Student: Here are the two sequences.

Target, a cupin type-2 domain-containing protein from a Cyclobacteriaceae bacterium: MAIRLITDVKSSDLNIKKIFKSDSCETLLFKLKKGEEIPNHVTQKKALLIMHKGKVVFHINTTDIELISGNTYEIPKDEVHNVKARADAIFFIVR

Starting nanobody: QVQLVESGGGLAQAGGSLRLSCAASGRTDDDYLMAWFRQPPGKEREFVAAGLWLIGLKYYADSVKGRFTISRDNAKNTVYLQMNSLKPEDTAVYYCAALGSKISTAEEDFDYWGQGTQVTVSS

This is the structural model for those sequences.
């Protein structure tokens, strides 16, 4: 049985889970409660952020980008960024 | 189910360096947050550094930023804390800790702990 992405991931204490992996692609699920954050880091591969639910502020360089349900954002590699949840949030990273 | 064993503690002079190791046994994939905490004499345990290699995340307490570096050797399932420019204030028992699928600096969130290794920095 395949892992369902949204309705079957029920742990409220989970922040990050790899939900799909192939030879060339991974999908990560992120869950943040309002006020939680992912501190500054870089990705070594370009990634696609897909906002599923809630609201986050994505900070990259000197720019804050608000992302809400249905928004997507391409994260460049080797650029320092952080994510702060302004509401309970669920998003995916495809890389 | 995860066991953590720290090593590499000892005596150092101020300005010196030490490298701590945390050997993990059991299942610790790159989606575990691996962290170092320390307990100075007569004080509560405090956060030092953490890493989550699934997303290339490393973060540090302000008091050690720029002096300490956390790293991982995947082949040995071992996490390191390189401590440079040591100060007497760095004297503490250092603990390795692990937390599955979550990001935190709060010690009460961590599920697995090592026994600790003593670091003593003389002036």
């Amino acid at each position: 049985m395949a892992i369902r992405l949204i309705t079957d991931v029920k742990s409220s204490d989970l922040n990050i889970k790899k939900i799909f992996k192939s030879d060339s692609c991974e999908t990560l699920l992120f869950k943040l409660k309002k006020g939680e954050e992912i501190p500054n880091h870089v990705t070594q591969k370009k990634a696609l952020l897909i906002m599923h639910k809630g609201k986050v502020v994505f900070h990259i360089n000197t720019t804050d980008i608000e992302l809400i349900s249905g928004n997507t954002y391409e994260i460049p590699k080797d650029e320092v960024h952080n994510v702060k949840a302004r509401a309970d949030a669920i998003f995916f990273i495809v890389r | 189910q995860v066991q953590l064993v720290e090593s590499g503690g000892g005596l150092a002079q101020a300005g010196g360096s030490l490298r701590l190791s945390c050997a993990a046994s059991g299942r610790t994939d790159d989606d575990y947050l691996m962290a170092w905490f320390r307990q100075p004499p007569g004080k509560e345990r405090e956060f030092v550094a953490a890493g989550l290699w699934l997303i290339g995340l490393k973060y540090y307490a302000d008091s050690v930023k720029g002096r300490f570096t956390i790293s991982r050797d995947n082949a040995k399932n071992t996490v390191y804390l390189q401590m440079n420019s040591l100060k007497p204030e760095d004297t503490a028992v250092y603990y390795c800790a692990a937390l599955g699928s979550k990001i935190s600096t709060a010690e009460e969130d961590f599920d697995y702990w090592g026994q600790g290794t003593q670091v003593t920095v003389s002036s």

Where do they meet?

Tutor: The site spans the target's strand residues N15 to K18, L28, F30, E37, I38 and R95, and its loop residues D13, L14, P39 to V42 and Q44. The nanobody, numbered sequentially, approaches with CDR2 (L52, L54, I55, L57) and CDR3 (S101, K102, I103). All structures and binding effects here are computed, reflecting how a structure prediction model judges the interface, and none is measured.

Student: Each variant builds on the best design so far, the parent. What do D30S, L54I, Y59T and S101T do?

Tutor: Predicted affinity falls sharply, and the model cannot place the variant reliably. In the parent, L54 rests on target L28, and S101 pairs its backbone with target N15 and I16. Branching near the backbone might disturb either, but the edits cannot be separated.

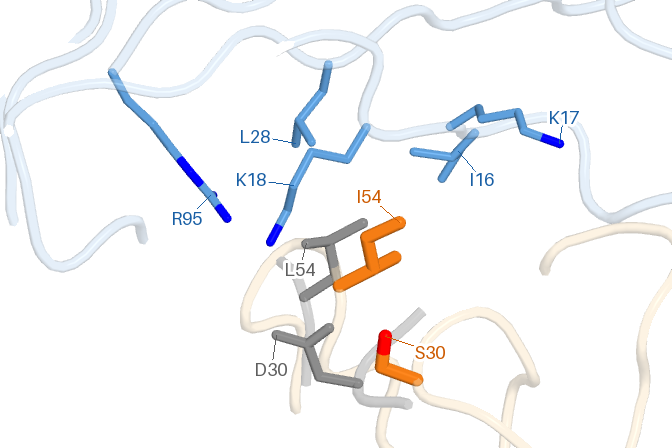
L54I and D30S near target I16, K18, L28 and R95, with old side chains gray, new ones orange and target residues blue. These views use one predicted model apiece and draw its polar contacts as dashes; some don't hold up in repeat predictions, and the text doesn't count them.

Student: What about D31E, G56L, S101N and E107P?

Tutor: Predicted affinity rises, making this the parent. In CDR1, the longer E31 gains a hydrogen bond to the target's K18 backbone. L56 reaches target Q44, where glycine only grazed target H41 and V42. N101 keeps serine's hydrogen bonds and adds contact with target L14, while position 107 stays off the interface. Any of the new contacts could contribute.

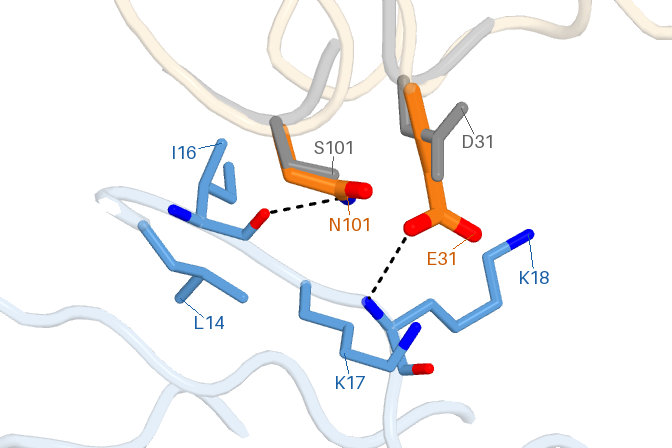
S101N and D31E beside target L14, I16, K17 and K18.

Student: And L54Q, L56W, K102T and I103N?

Tutor: The modelled interaction gets much weaker, with no dependable pose. Two hydrophobic side chains turn polar, including L54 against target I16 and L28, and threonine cannot reproduce K102's salt bridge to target D13. Either change could be costly.

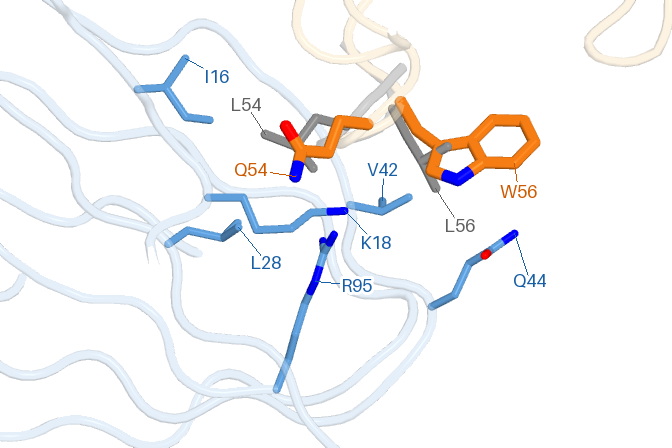
L54Q and L56W, laid onto the parent's pose, near target I16, L28, Q44 and R95.

Student: How do L33F, L52F, L56G and K102R fare?

Tutor: This variant is far less likely to bind, by the model. F52 still meets target I16, R102 keeps the salt bridge, F33 makes no steady contact, and binder D30 gains a salt bridge to target K18. However, G56 gives up target Q44, I55 loses target H41, and I103 loses its backbone hydrogen bond to target N15. Those losses may outweigh the added charge pair.

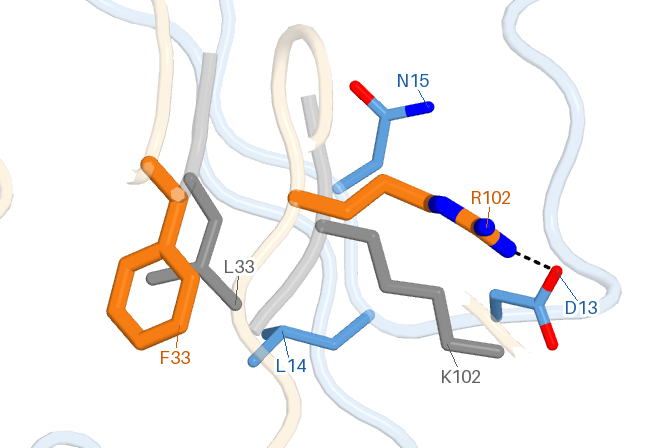
K102R and L33F, with target D13, L14 and N15.

Student: What does D111K do alone?

Tutor: Predicted affinity increases, and the edit is carried forward. Neither residue touches the target steadily at this CDR3 position, so the contacts do not explain the gain.

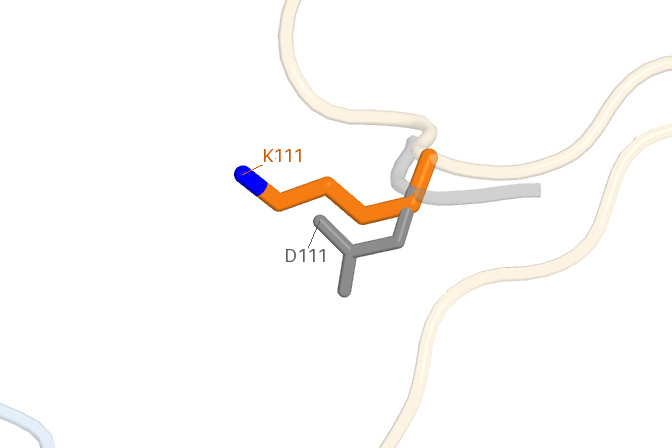
D111K, with no target residue close enough to draw.

Student: Suppose we take L57M, N101F, K102Y and I103T.

Tutor: Predicted affinity drops steeply, and the binder's placement becomes uncertain. The parent's residues 101 to 103 run along target D13 to I16, held partly by backbone hydrogen bonds. Replacing that whole stretch may spoil the pairing, though L57's fit against target P39 and H41 could also suffer.

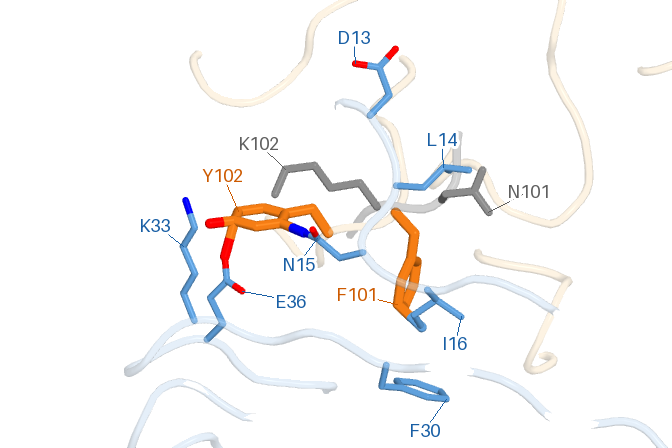
K102Y and N101F near target D13, L14, N15 and I16.

Student: What follows from E31T, I55V, L56M and K58P?

Tutor: A large decrease in predicted affinity, without a trustworthy pose. I55 sits against target I16, F30 and H41, a space valine may underfill. Proline could also bend CDR2 out of shape.

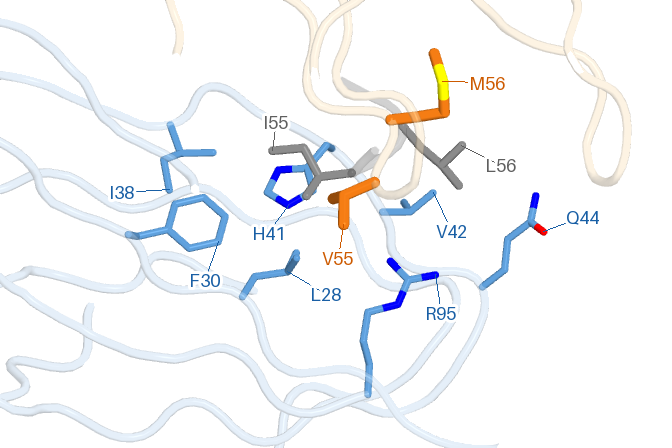
I55V and L56M near target F30, H41, Q44 and R95.

Student: And I55W, L57A, Y59S and I103V?

Tutor: By the model, binding becomes much less likely, and no clear pose emerges. L57 and Y59 cover target P39, and I103 touches target I38. All three shrink while position 55 grows, plausibly leaving gaps in some places and crowding in another.

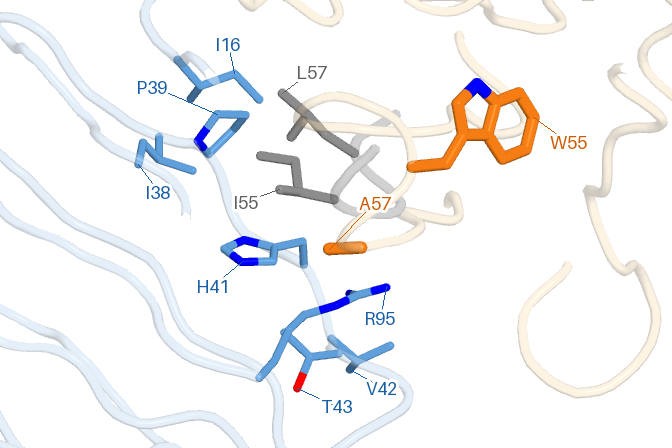
I55W and L57A near target I16, I38, P39 and H41.

Student: What happens with E31W, I55Y, L57F and N101F?

Tutor: The modelled interaction weakens greatly, and the arrangement is unresolved. Rings replace the parent's I55 and L57 beside target H41, and its N101 beside the target's N15 and I16 backbone. The combined bulk may not fit.

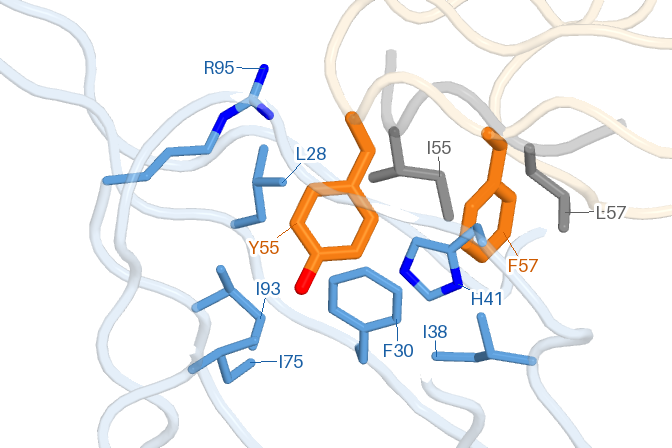
I55Y and L57F near target L28, F30, I38 and H41.

Student: What about just I103S?

Tutor: Predicted affinity falls a long way, and this edit alone leaves the pose in doubt. I103 contacts target I38 and hydrogen-bonds through its backbone to target N15. Serine has the same backbone atoms, so I infer that the hydrophobic side chain helps hold them in position.

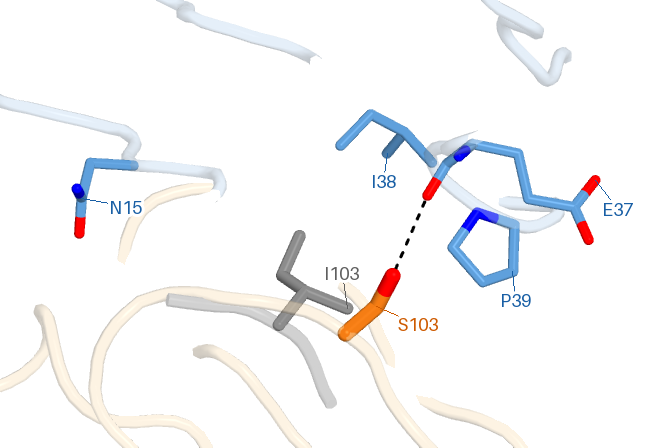
I103S beside target N15, E37, I38 and P39.

Student: And N101M?

Tutor: Predicted affinity decreases, though less drastically. M101 preserves the backbone pairing with target N15 and I16 and lies against target I16 and K17. It lacks asparagine's additional hydrogen bond to the I16 backbone, and binder L54 loses touch with that residue. A polar side chain seems to suit this spot better.

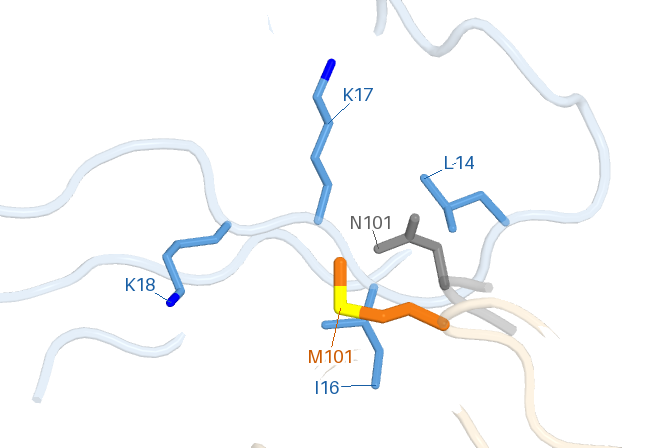
N101M beside target L14, I16, K17 and K18.

Student: How about Y32F, L56M, K58T and L99V?

Tutor: The modelled interaction gets stronger, so this becomes the parent. M56 meets target Q44 as leucine did, T58 only brushes target N40 as lysine did, and positions 32 and 99 make no steady contact. The contacts reveal no cause, but L56M, earlier part of a losing set, is evidently tolerated here.

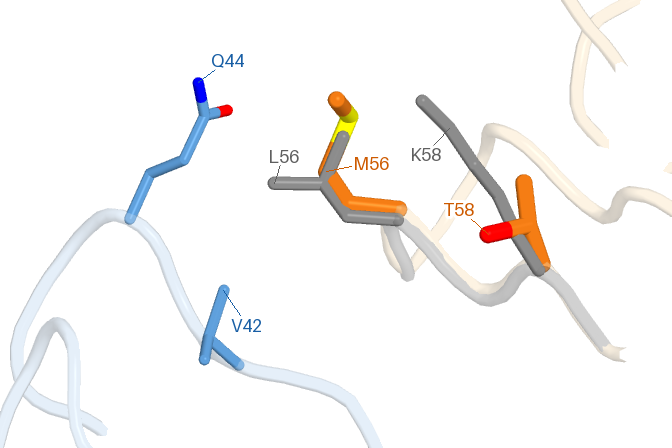
L56M and K58T near target V42 and Q44.

Student: What do E31S, L52R, L54F and I55Y give?

Tutor: Much lower predicted affinity, with no convincing pose. The parent's L52, L54 and I55 converge on target I16. Putting a charge and two rings into that cluster probably disrupts it, and serine may be too short for E31's bond to the target's K18 backbone.

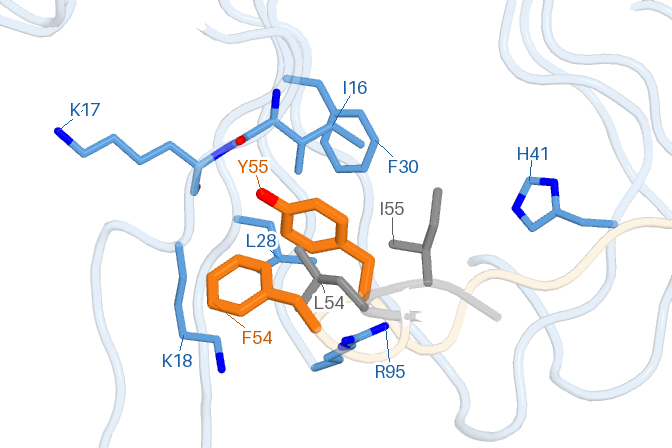
I55Y and L54F near target I16, L28, F30 and H41.

Student: And I103N by itself?

Tutor: Predicted affinity decreases greatly. N103 lies against target I6 and L14, whereas isoleucine met target N15 and I38. Binder L52 and L54 both leave target I16, and E31 loses its bond to target K18. The binder appears to shift, which supports an anchoring role for I103.

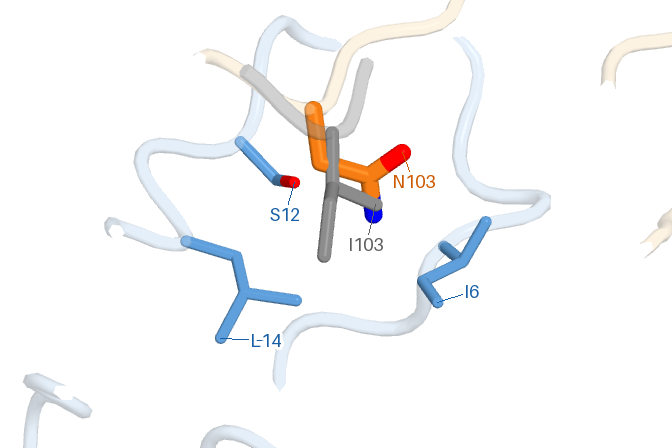
I103N near target I6, S12 and L14, with the old binder laid onto the new pose.

Student: What comes of L52N, L54I, L57E and I103K?

Tutor: The model finds this variant far less likely to bind and cannot settle its position. Polar or charged groups replace hydrophobic ones facing target I16, P39 and I38. Burying them without partners would cost favorable interactions with water.

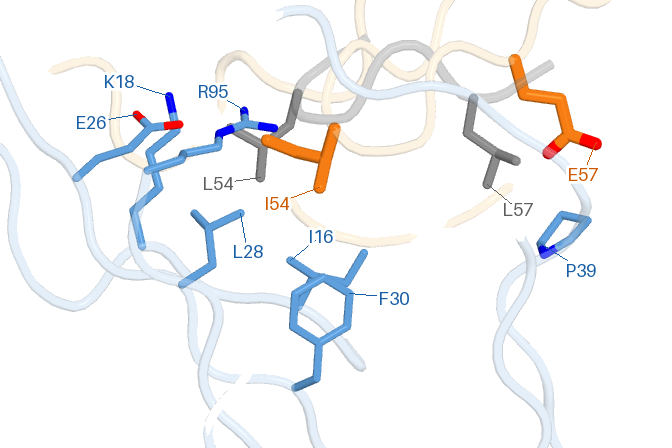
L54I and L57E near target I16, L28, F30 and P39.

Student: What if L54F is the only edit?

Tutor: Predicted affinity falls heavily. F54 retains leucine's contacts with target I16 and L28 and its backbone bond to target R95, and also reaches target K18. But binder I55 loses target F30, and E31 trades its bond to the K18 backbone for a salt bridge. The ring seems to gain contact at its neighbors' expense.

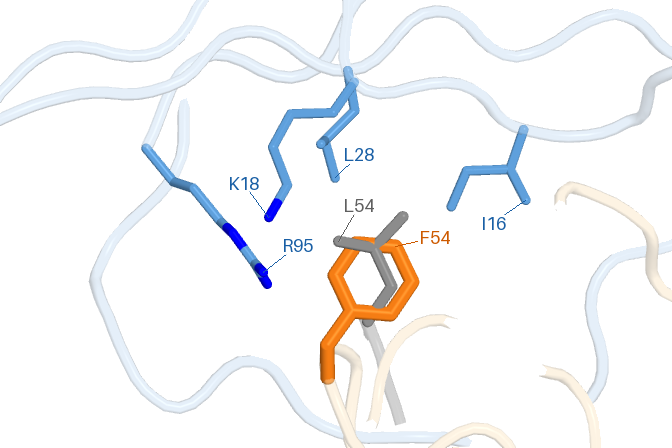
L54F among target I16, K18, L28 and R95.

Student: And L54Y?

Tutor: The modelled interaction becomes far weaker. Y54 abandons leucine's partners to lean on target K18 and hydrogen-bond with it. Binder I55 takes over target L28 and R95 but loses target H41, while L52 loses target I16 and E31 its bond to K18. CDR2 appears to slide, suggesting that leucine's shape matters more than extra hydrogen bonds.

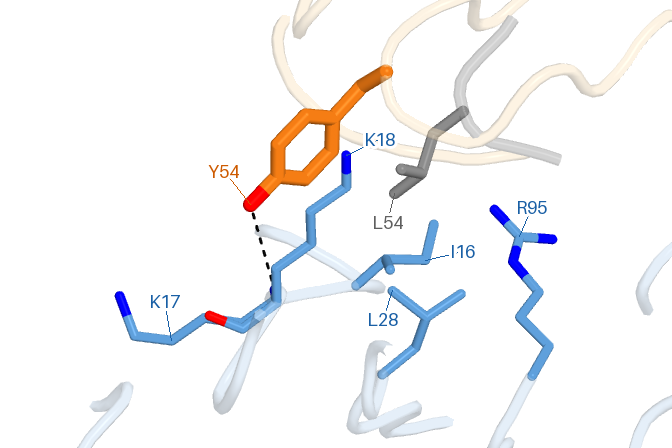
L54Y near target I16, K17, K18, L28 and R95.

Student: What about L54Y with I55V, T58D and Y59H?

Tutor: Predicted affinity is far below the parent's, and the pose is unreliable. L54Y is damaging alone, so it may suffice here. Changing I55 against target F30 and Y59 against target P39 could add to the loss.

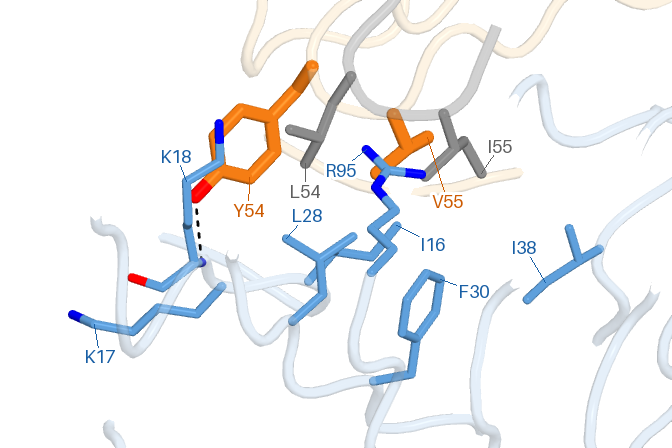
L54Y and I55V near target I16, K18, L28 and F30.

Student: And L52I, L54N, I55F and Y59M?

Tutor: Binding is much less likely, by the model, which finds no secure placement. The whole cluster around target I16 changes again, with polar asparagine replacing the leucine against target L28. A poorer fit is plausible, but no single edit can be blamed.

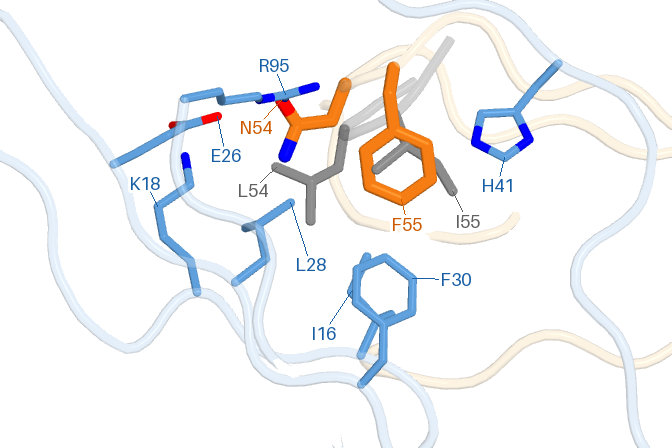
I55F and L54N near target I16, L28, F30 and H41.

Student: Which design is best overall?

Tutor: The current parent, carrying D31E, Y32F, G56M, K58T, L99V, S101N, E107P and D111K. Its predicted affinity is far above that of the starting design, and its interface is modelled confidently.

Final nanobody: QVQLVESGGGLAQAGGSLRLSCAASGRTDDEFLMAWFRQPPGKEREFVAAGLWLIMLTYYADSVKGRFTISRDNAKNTVYLQMNSLKPEDTAVYYCAAVGNKISTAPEDFKYWGQGTQVTVSS

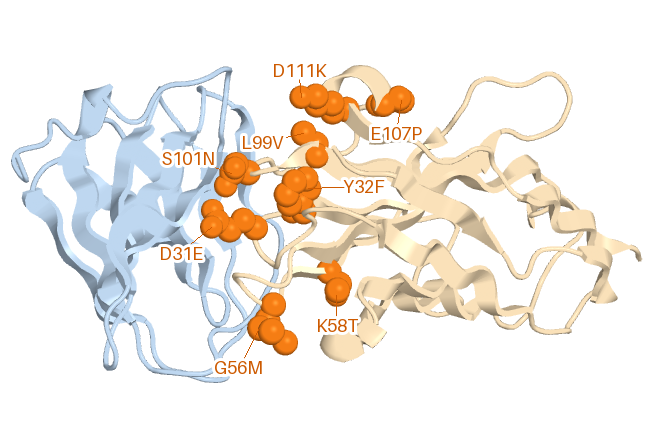
The final complex, with the target pale blue, the binder pale orange and side chains differing from the start as orange spheres.

Student: So what does this target want from a binder?

Tutor: The predictions favor aliphatic CDR2 side chains: L52, L54 and I55 around target I16, extending to target L28, F30 and H41, with L57 beside target P39. In CDR3, they favor backbone pairing with target N15 and I16, a small polar residue such as asparagine at 101, and isoleucine at 103 against target I38. Single edits support the choices at 54, 101 and 103 most directly, while the rest come from grouped changes.

At the rim, the favored design has E31 reaching the target's K18 backbone, M56 on target Q44, Y59 on target P39 and K102 near target D13 and L14. The predictions also prefer lysine to aspartate at 111, for no visible reason. They disfavor aromatic rings at 54, polar residues at 103, methionine at 101 and wholesale changes to the hydrophobic cluster, even when an edit adds a contact of its own.